How does a small protein grip an exposed strand where acidic and hydrophobic side chains sit side by side? Backbone hydrogen bonds have to compete with water, and charged groups pay a price for being buried. That is the problem posed by this site on a putative secreted protein from Streptosporangiaceae. Every structure and effect described here comes from prediction rather than measurement, and real binding may differ.

The target sequence, possibly a single domain, is: MPRLVPAAASLTLALALASGCANGGAVSHYGKVVQGERDTTVNVRVTPGDRFSLAVPDTTAAGEDWTLITPPDPKVSSYISEEHVEEPSGTPGSTYFVLNAKKPGTTDVVVSPCPSCPPATFHITVSDQQS

The starting 94-residue minibinder is: QHRRRVPVTIYINLDGEIYIVDLNVYFDEDDPDLNEITVEVVADDGAIVSYYVDGDYLYIVVTVGGRTIEFEIEKRLLRPLRSYRFFWDEDNYQ

A model of the two together, with the target as the first chain:
Amino acid sequence: MPRLVPAAASLTLALALASGCANGGAVSHYGKVVQGERDTTVNVRVTPGDRFSLAVPDTTAAGEDWTLITPPDPKVSSYISEEHVEEPSGTPGSTYFVLNAKKPGTTDVVVSPCPSCPPATFHITVSDQQS
Amino acid sequence: QHRRRVPVTIYINLDGEIYIVDLNVYFDEDDPDLNEITVEVVADDGAIVSYYVDGDYLYIVVTVGGRTIEFEIEKRLLRPLRSYRFFWDEDNYQ
């Protein structure tokens, strides 16, 4: 365990990384970016160890904001962060749900911009073979 | 004077007990090196929160439930962010 902070509580320090890109671009932090949109289902195929992100376009509707409705099965994929990213000049940005593929299996992730809105669904397959 | 505010929420799951820490990260968006970053604690849910900057990273340190957990944000990624949510569970970092 890194000793970045002398702990007042004498417990094991755990480091959680929210952003991992060191080389001028966000590509390695977001990994493979899979685009989705409301009222769609997208199939996602990744390999164990892959960083990947599920991206949805932000809306202009007041009071709408993308959130996670169904998280991934933690045995198949971890969920790292939810990042709401703006675009310059007031253009609607995107929301990224950042994940790490862990072990072979399948899991769904469902996100929605509001409680009554049609969701975006991602059917994730983690496998040792790329097809 | 051109301070930018990025809300950051940290969810910490310790054996099924969920702690929620709400923060605002402020920086001068005209400063190319982001030398003056501050963190305001909006709600701590009983956690002790501190922060520091080291090089290109902001570190947010949360002590709750007998655990001390450190969260890292690369300074370059702050500029485009409108908001950020972290999810911490022991199984995420195997």

The binder's last strand pairs with the target strand around Ile80 to His84, while a binder helix lies near target His29. Residues belong to the binder unless marked as the target's. Each variant is compared with the parent sequence, the best design up to that point.

Does Leu77 to Val affect binding? It seems to: predicted binding improves greatly. In the binder's helix, leucine rests against target Ser19 and His29, whereas valine keeps only His29. The binder shifts, so that Arg4 gains a salt bridge with target Glu86 and Leu81 meets target Glu83. The shorter side chain may allow a better overall fit. Val77 enters the parent sequence.

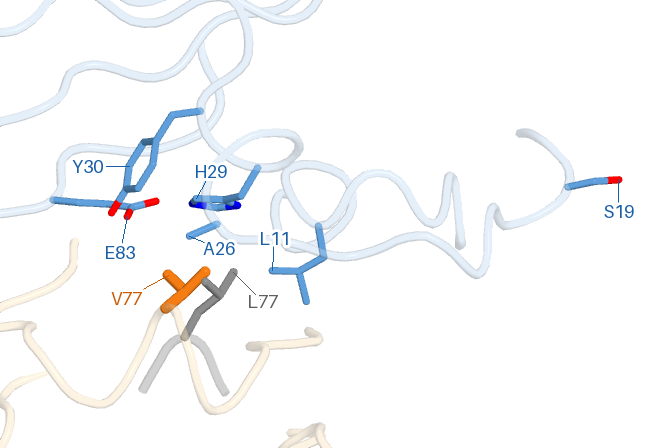
Leu77 to Val near target Ser19 and His29, with the old side chain gray, the new one orange and target residues blue. Here and below, any dashes link polar atoms that lie close in one sampled model; only those that persist from model to model count as bonds in the text.

Do Tyr84 to Met and Arg85 to Asp together strengthen or weaken the complex? They are predicted to strengthen it. On the pairing strand, methionine keeps tyrosine's contact with target Glu83 but not with Ser81. Aspartate preserves the backbone bond to target Glu82, yet replaces a salt bridge with like charges, and Arg82 loses its bridge to target Asp58. These contacts do not explain the gain, and neither edit can be credited alone. Both are carried forward.

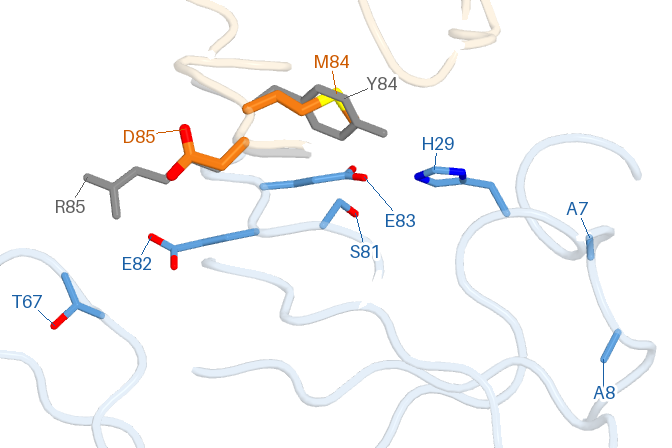
Tyr84 to Met and Arg85 to Asp beside target Ser81, Glu82 and Glu83.

How would you characterise Ser83 to Thr? Predicted binding is unchanged. Both strand residues hydrogen-bond to target His84 through the backbone. Threonine also leans on that histidine, apparently to little effect, and Ser83 stays.

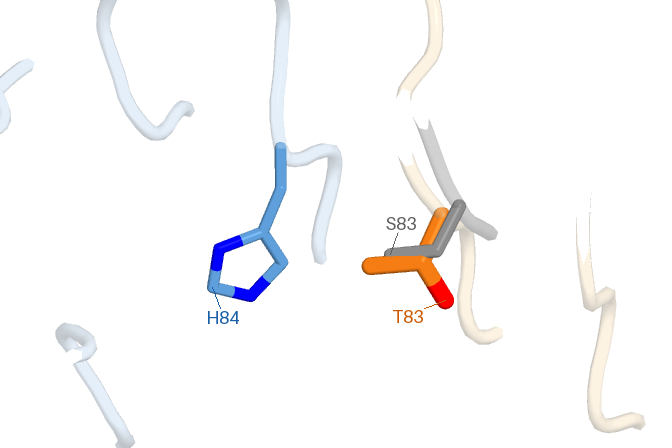
Ser83 to Thr beside target His84.

What is expected of Ile69 to Thr? Binding is likely comparable to the parent sequence. Neither residue at this strand position makes lasting contact with the target, which may be why the added polarity matters little. The edit is dropped.

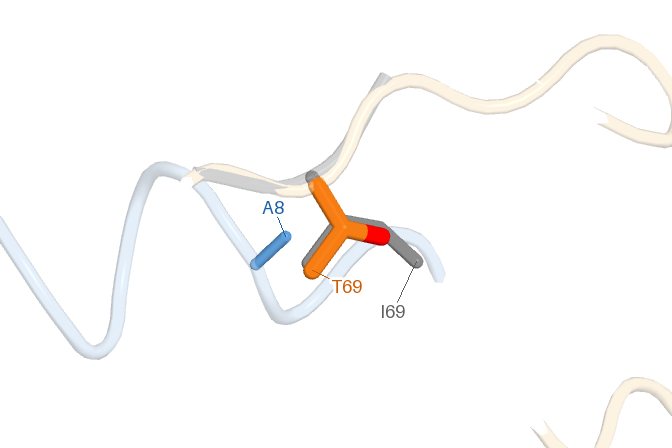
Ile69 to Thr near target Ala8, with the old binder laid onto the new pose.

Might Phe71 to Leu with Phe87 to Leu make a weaker binder? Yes, a far weaker one in the prediction, with no reliable placement on the target. Phe71 has no stable target contact, but Phe87 covers target Tyr79, Ile80 and Ser81 and bonds to the Ile80 backbone. Losing that broad ring is a plausible cause, although the Phe71 edit could disturb the binder's own fold. Neither is kept.

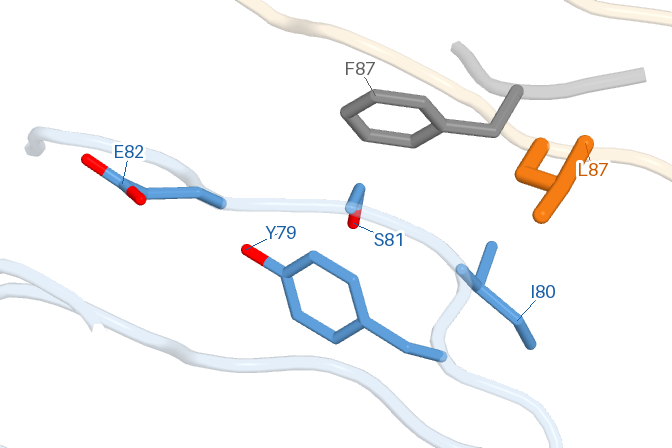
Phe87 to Leu with target Tyr79, Ile80 and Ser81.

Any binding benefit from Arg82 to Lys? No predicted benefit, and no harm. Lysine gives up the salt bridge to target Asp65 and a hydrogen bond to target His84, while retaining the backbone pairing and the packing against target His84 and Glu86. The lost polar contacts therefore seem dispensable. Arg82 remains.

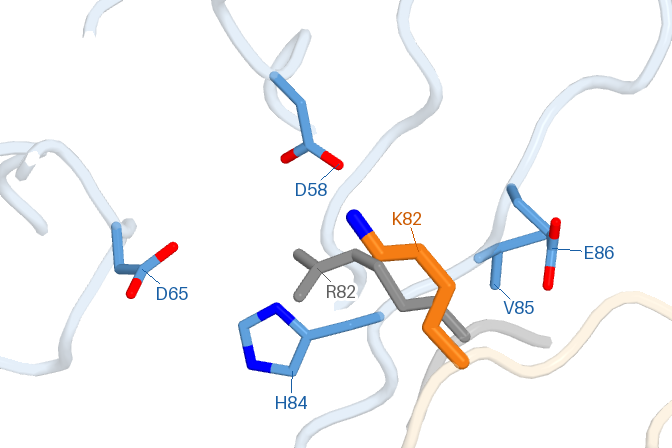
Arg82 to Lys among target Asp65, His84 and Glu86.

Does Glu74 to Asp affect binding? It appears to: modelled binding weakens. Glutamate, on the strand before the helix, has no regular partner, while aspartate touches target His29. Arg76 and Val77 gain contacts with target Gly25 and Ala26, but Phe87 stops packing against target Ile80. That trade may be a poor one, and the edit is discarded.

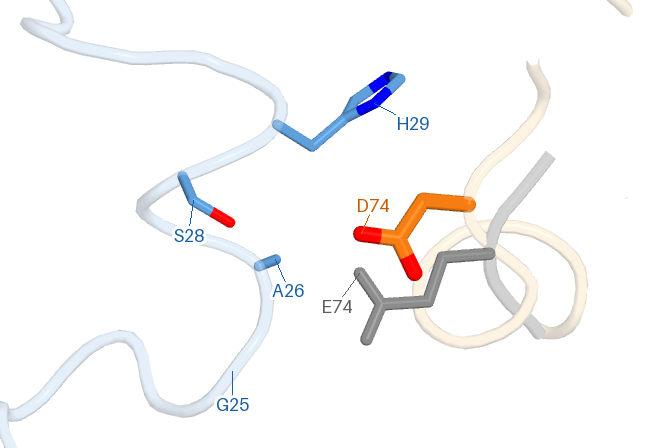
Glu74 to Asp near target Gly25, Ala26 and His29.

Do Pro80 to Met and Tyr93 to His strengthen or weaken the complex? They weaken it severely in the model, which finds no dependable arrangement. In the parent sequence, Pro80 sits against target Val85 and bonds to the backbone of target Glu86, while Tyr93 rests on target Ile80. These loop residues flank the pairing strand, so either edit could loosen it. Both are dropped.

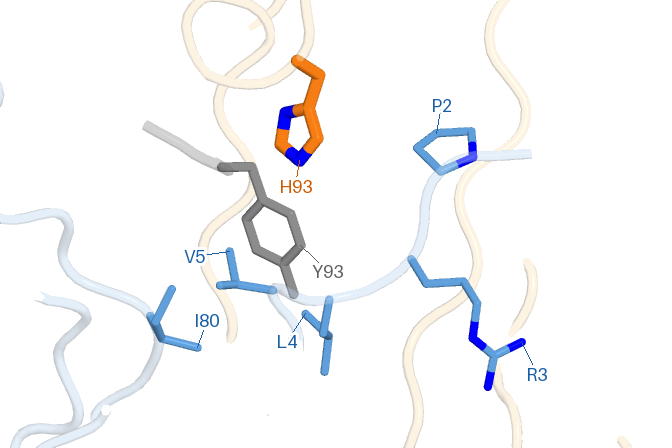
Tyr93 to His near target Ile80, with the variant laid onto the earlier design's pose.

How does Tyr93 to Phe turn out? Computed binding is about the same. The ring still meets target Ile80 and now reaches target Leu17, while Glu70 and Asn92 pick up contacts with target Leu15 and Ile80, respectively. The hydroxyl seems unnecessary, but the extra packing brings no clear gain. Tyr93 stays.

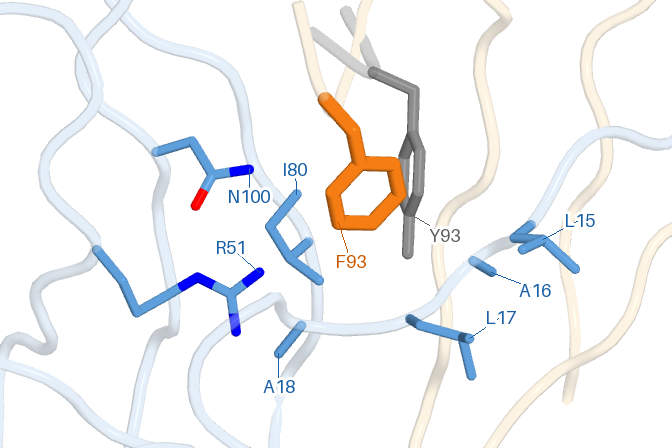
Tyr93 to Phe near target Leu17 and Ile80, with the old binder laid onto the new pose.

What is the expected outcome of Glu74 to Pro? Binding is likely improved. Proline packs against target His29, where glutamate made no lasting contact. Aspartate also reached that histidine and fared worse, so contact alone is not the explanation. An uncharged ring that stiffens the backbone may suit this spot better. Pro74 joins the parent sequence.

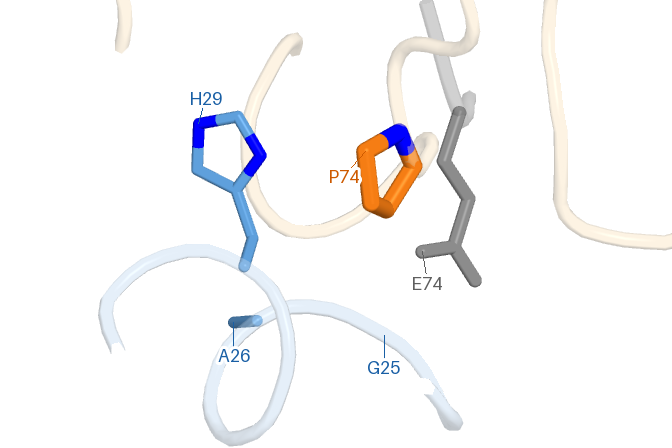
Glu74 to Pro near target Ala26 and His29.

Would Leu81 to Phe with Phe87 to His make a weaker binder? Yes, much weaker by prediction, and the binder can no longer be placed with confidence. A bulky ring replaces the loop leucine that touches target Glu83, and a smaller, polar ring replaces the one covering target Tyr79 to Ser81. Crowding or lost hydrophobic cover could be responsible. Neither edit is retained.

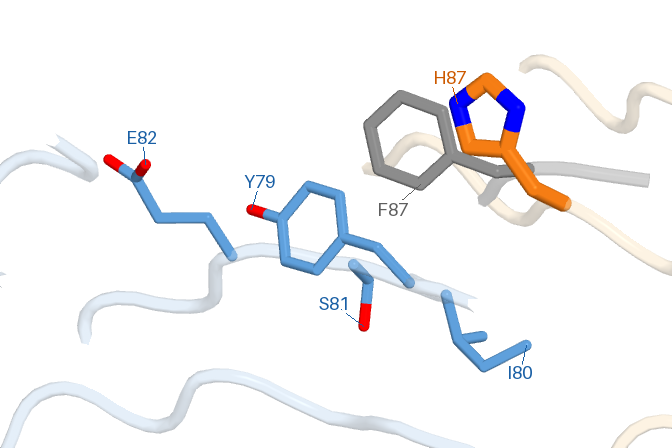
Phe87 to His beside target Tyr79, Ile80 and Ser81.

Any benefit from Tyr59 to Phe with Leu81 to Thr? The prediction shows neither benefit nor harm. Strand position 59 has no consistent target contact either way. Threonine leaves target Glu83 and only grazes target His84 and Val85, suggesting that leucine's packing is not essential. The parent sequence stands.

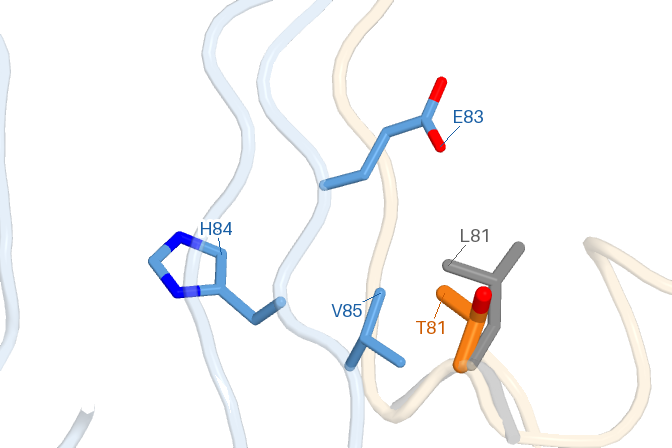
Leu81 to Thr near target Glu83, His84 and Val85.

Do Pro80 to His and Met84 to Arg affect binding? They seem to: predicted binding falls sharply. Histidine keeps the backbone bond to target Glu86 but loses proline's contact with target Val85. Arginine adds a salt bridge to target Glu83 and a hydrogen bond to target Ser81, yet Val77 leaves target Tyr30 and Phe86 leaves target Ser81. The lost packing may outweigh the new bonds. Both edits are set aside.

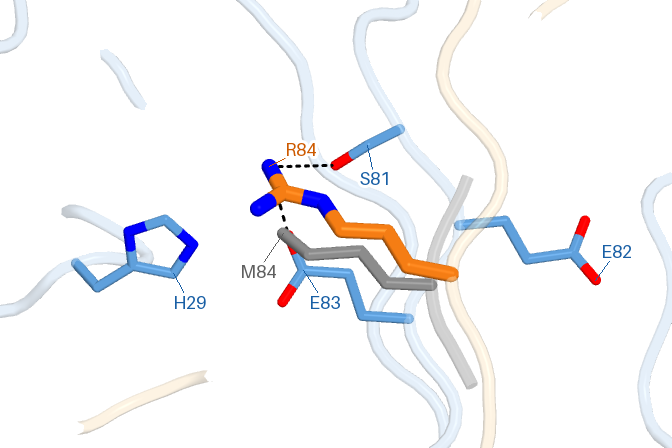
Met84 to Arg with target Ser81 and Glu83.

Does Met84 to Arg with Asn92 to Leu strengthen or weaken the complex? It is expected to weaken it greatly. Arginine again bridges to target Glu83, this time also bonding to target His29. In the tail, leucine packs against target Pro74 and Ser78, losing asparagine's backbone bond to Ser78 and contact with target Ile80. Val77 and Phe86 lose the same contacts as before, and new polar links from Arg76 and Arg82 evidently do not compensate. Neither edit is kept.

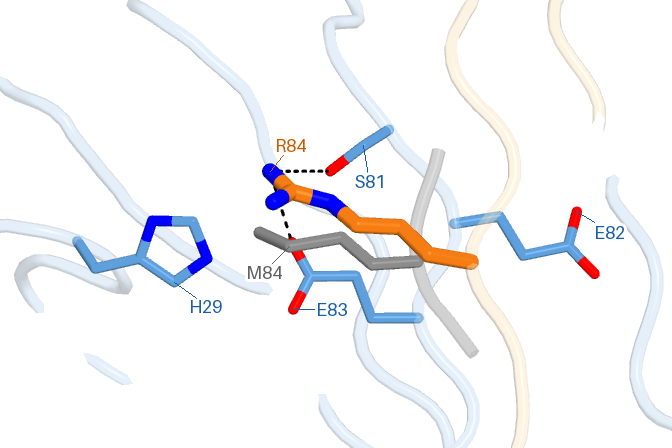
Met84 to Arg between target His29 and Glu83.

How would you describe Pro80 to Tyr? Predicted binding is badly impaired. Tyrosine holds neither of proline's contacts with target Val85 and Glu86, and the binder docks differently. Proline's compact, rigid ring probably shapes the loop leading into the pairing strand, so it stays.

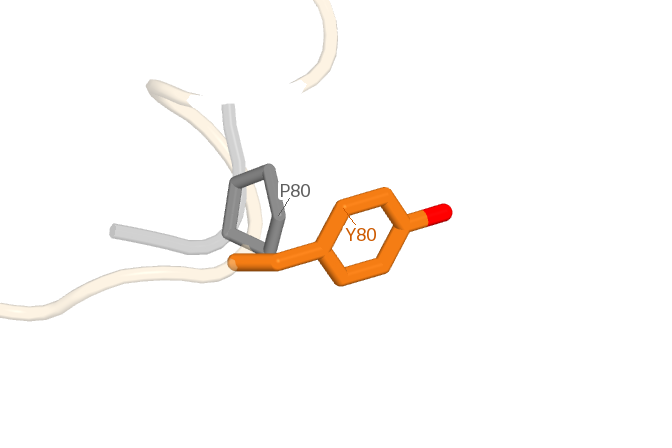
Pro80 to Tyr, with the old binder laid onto the new pose and no target residue close enough to draw.

What is expected of Asn92 to Leu alone? Binding is likely comparable. Leucine again trades the bond to target Ser78 and the contact with target Ile80 for packing on target Pro74, apparently an even exchange. This points to Arg84 as the liability in the earlier pair. Asn92 remains.

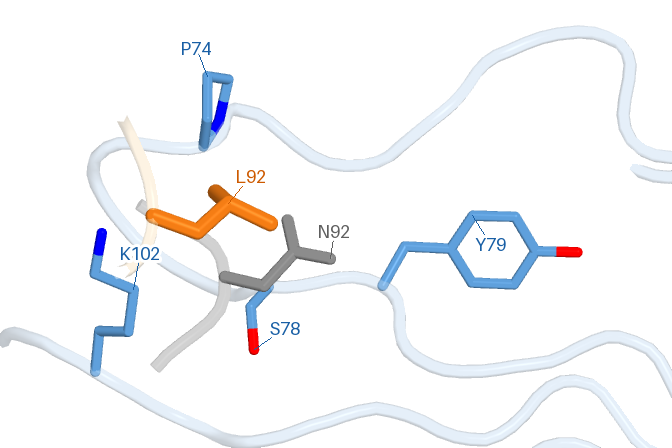
Asn92 to Leu near target Pro74 and Ser78, with the old binder laid onto the new pose.

Could Glu72 to Lys with Met84 to Tyr make a weaker binder? Yes, far weaker in the model, with no trustworthy docking. Glu72 lies on a strand without a regular target partner, and Met84 rests on target Glu83. Tyrosine was accommodated at 84 in the starting design, so the charge reversal or the changed surroundings may matter, but the causes cannot be separated. Both edits are dropped.

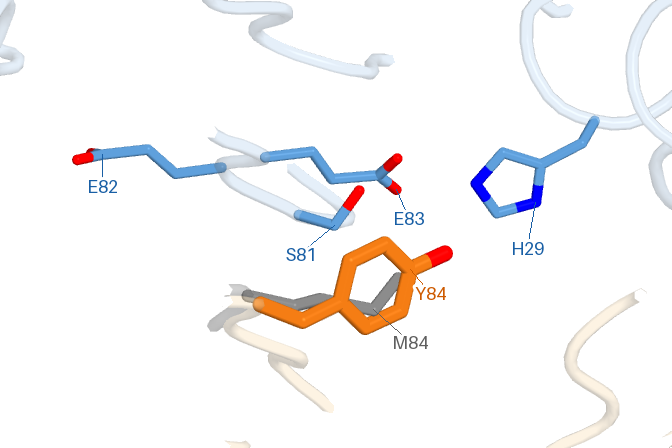
Met84 to Tyr near target Ser81 and Glu83, with the variant laid onto the earlier design's pose.

Any benefit from Met84 to Arg alone? None: it is a large predicted liability. Arginine keeps methionine's packing on target Glu83, adds a salt bridge to it and bonds to target His29. However, Arg4 loses its bridge to target Glu86 and Tyr93 leaves target Ile80. Satisfying the new charge may pull the binder out of its better alignment. Met84 stays.

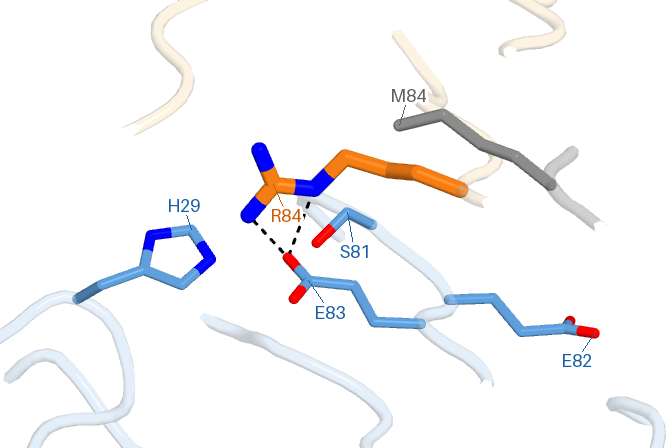
Met84 to Arg beside target His29 and Glu83.

Do Phe87 to His and Tyr93 to Lys affect binding? They appear to: predicted binding drops steeply, and no convincing complex forms. Both replace aromatic rings resting on target Ile80 with more polar side chains, which probably suit that hydrophobic surface poorly. Their separate effects are unknown, and neither is kept.

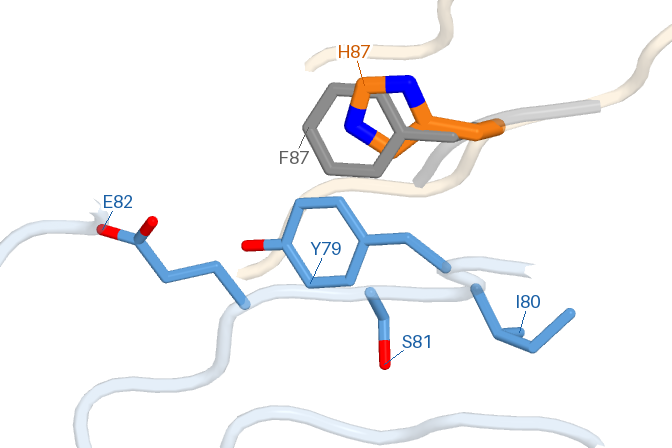
Phe87 to His near target Tyr79 and Ile80, with the variant laid onto the earlier design's pose.

The best design overall combines Leu77 to Val, Tyr84 to Met, Arg85 to Asp and Glu74 to Pro, and is predicted to bind far better than the start, with a confidently modelled interface.

Its sequence is: QHRRRVPVTIYINLDGEIYIVDLNVYFDEDDPDLNEITVEVVADDGAIVSYYVDGDYLYIVVTVGGRTIEFEIPKRVLRPLRSMDFFWDEDNYQ

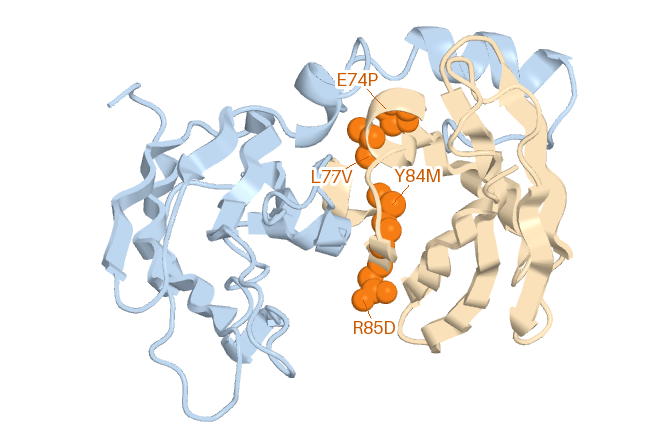
The whole final complex, with the target pale blue, the binder pale orange and side chains that differ from the start as orange spheres.

So what does this target want? The predictions favor a paired strand, with binder positions 80, 82, 83, 85 and 87 making backbone bonds along target Ile80 to Glu86. They favor proline at 80 against target Val85, and neutral methionine at 84 against target Glu83, though methionine's gain came only alongside Asp85. Near target His29, they favor compact nonpolar side chains: Pro74 and Val77.

Around target Ile80, aromatic rings look best, with phenylalanine at 87 and tyrosine or phenylalanine at 93. Every variant lacking Phe87 fares badly, although each carries a second edit. Positions 69, 82, 83 and 92 tolerate the substitutions tried.

The predictions argue against aspartate at 74, bulky replacements for Pro80 and arginine at 84. The acidic strand invites salt bridges, but in these models, preserving the fit along it seems to matter more than matching its charges.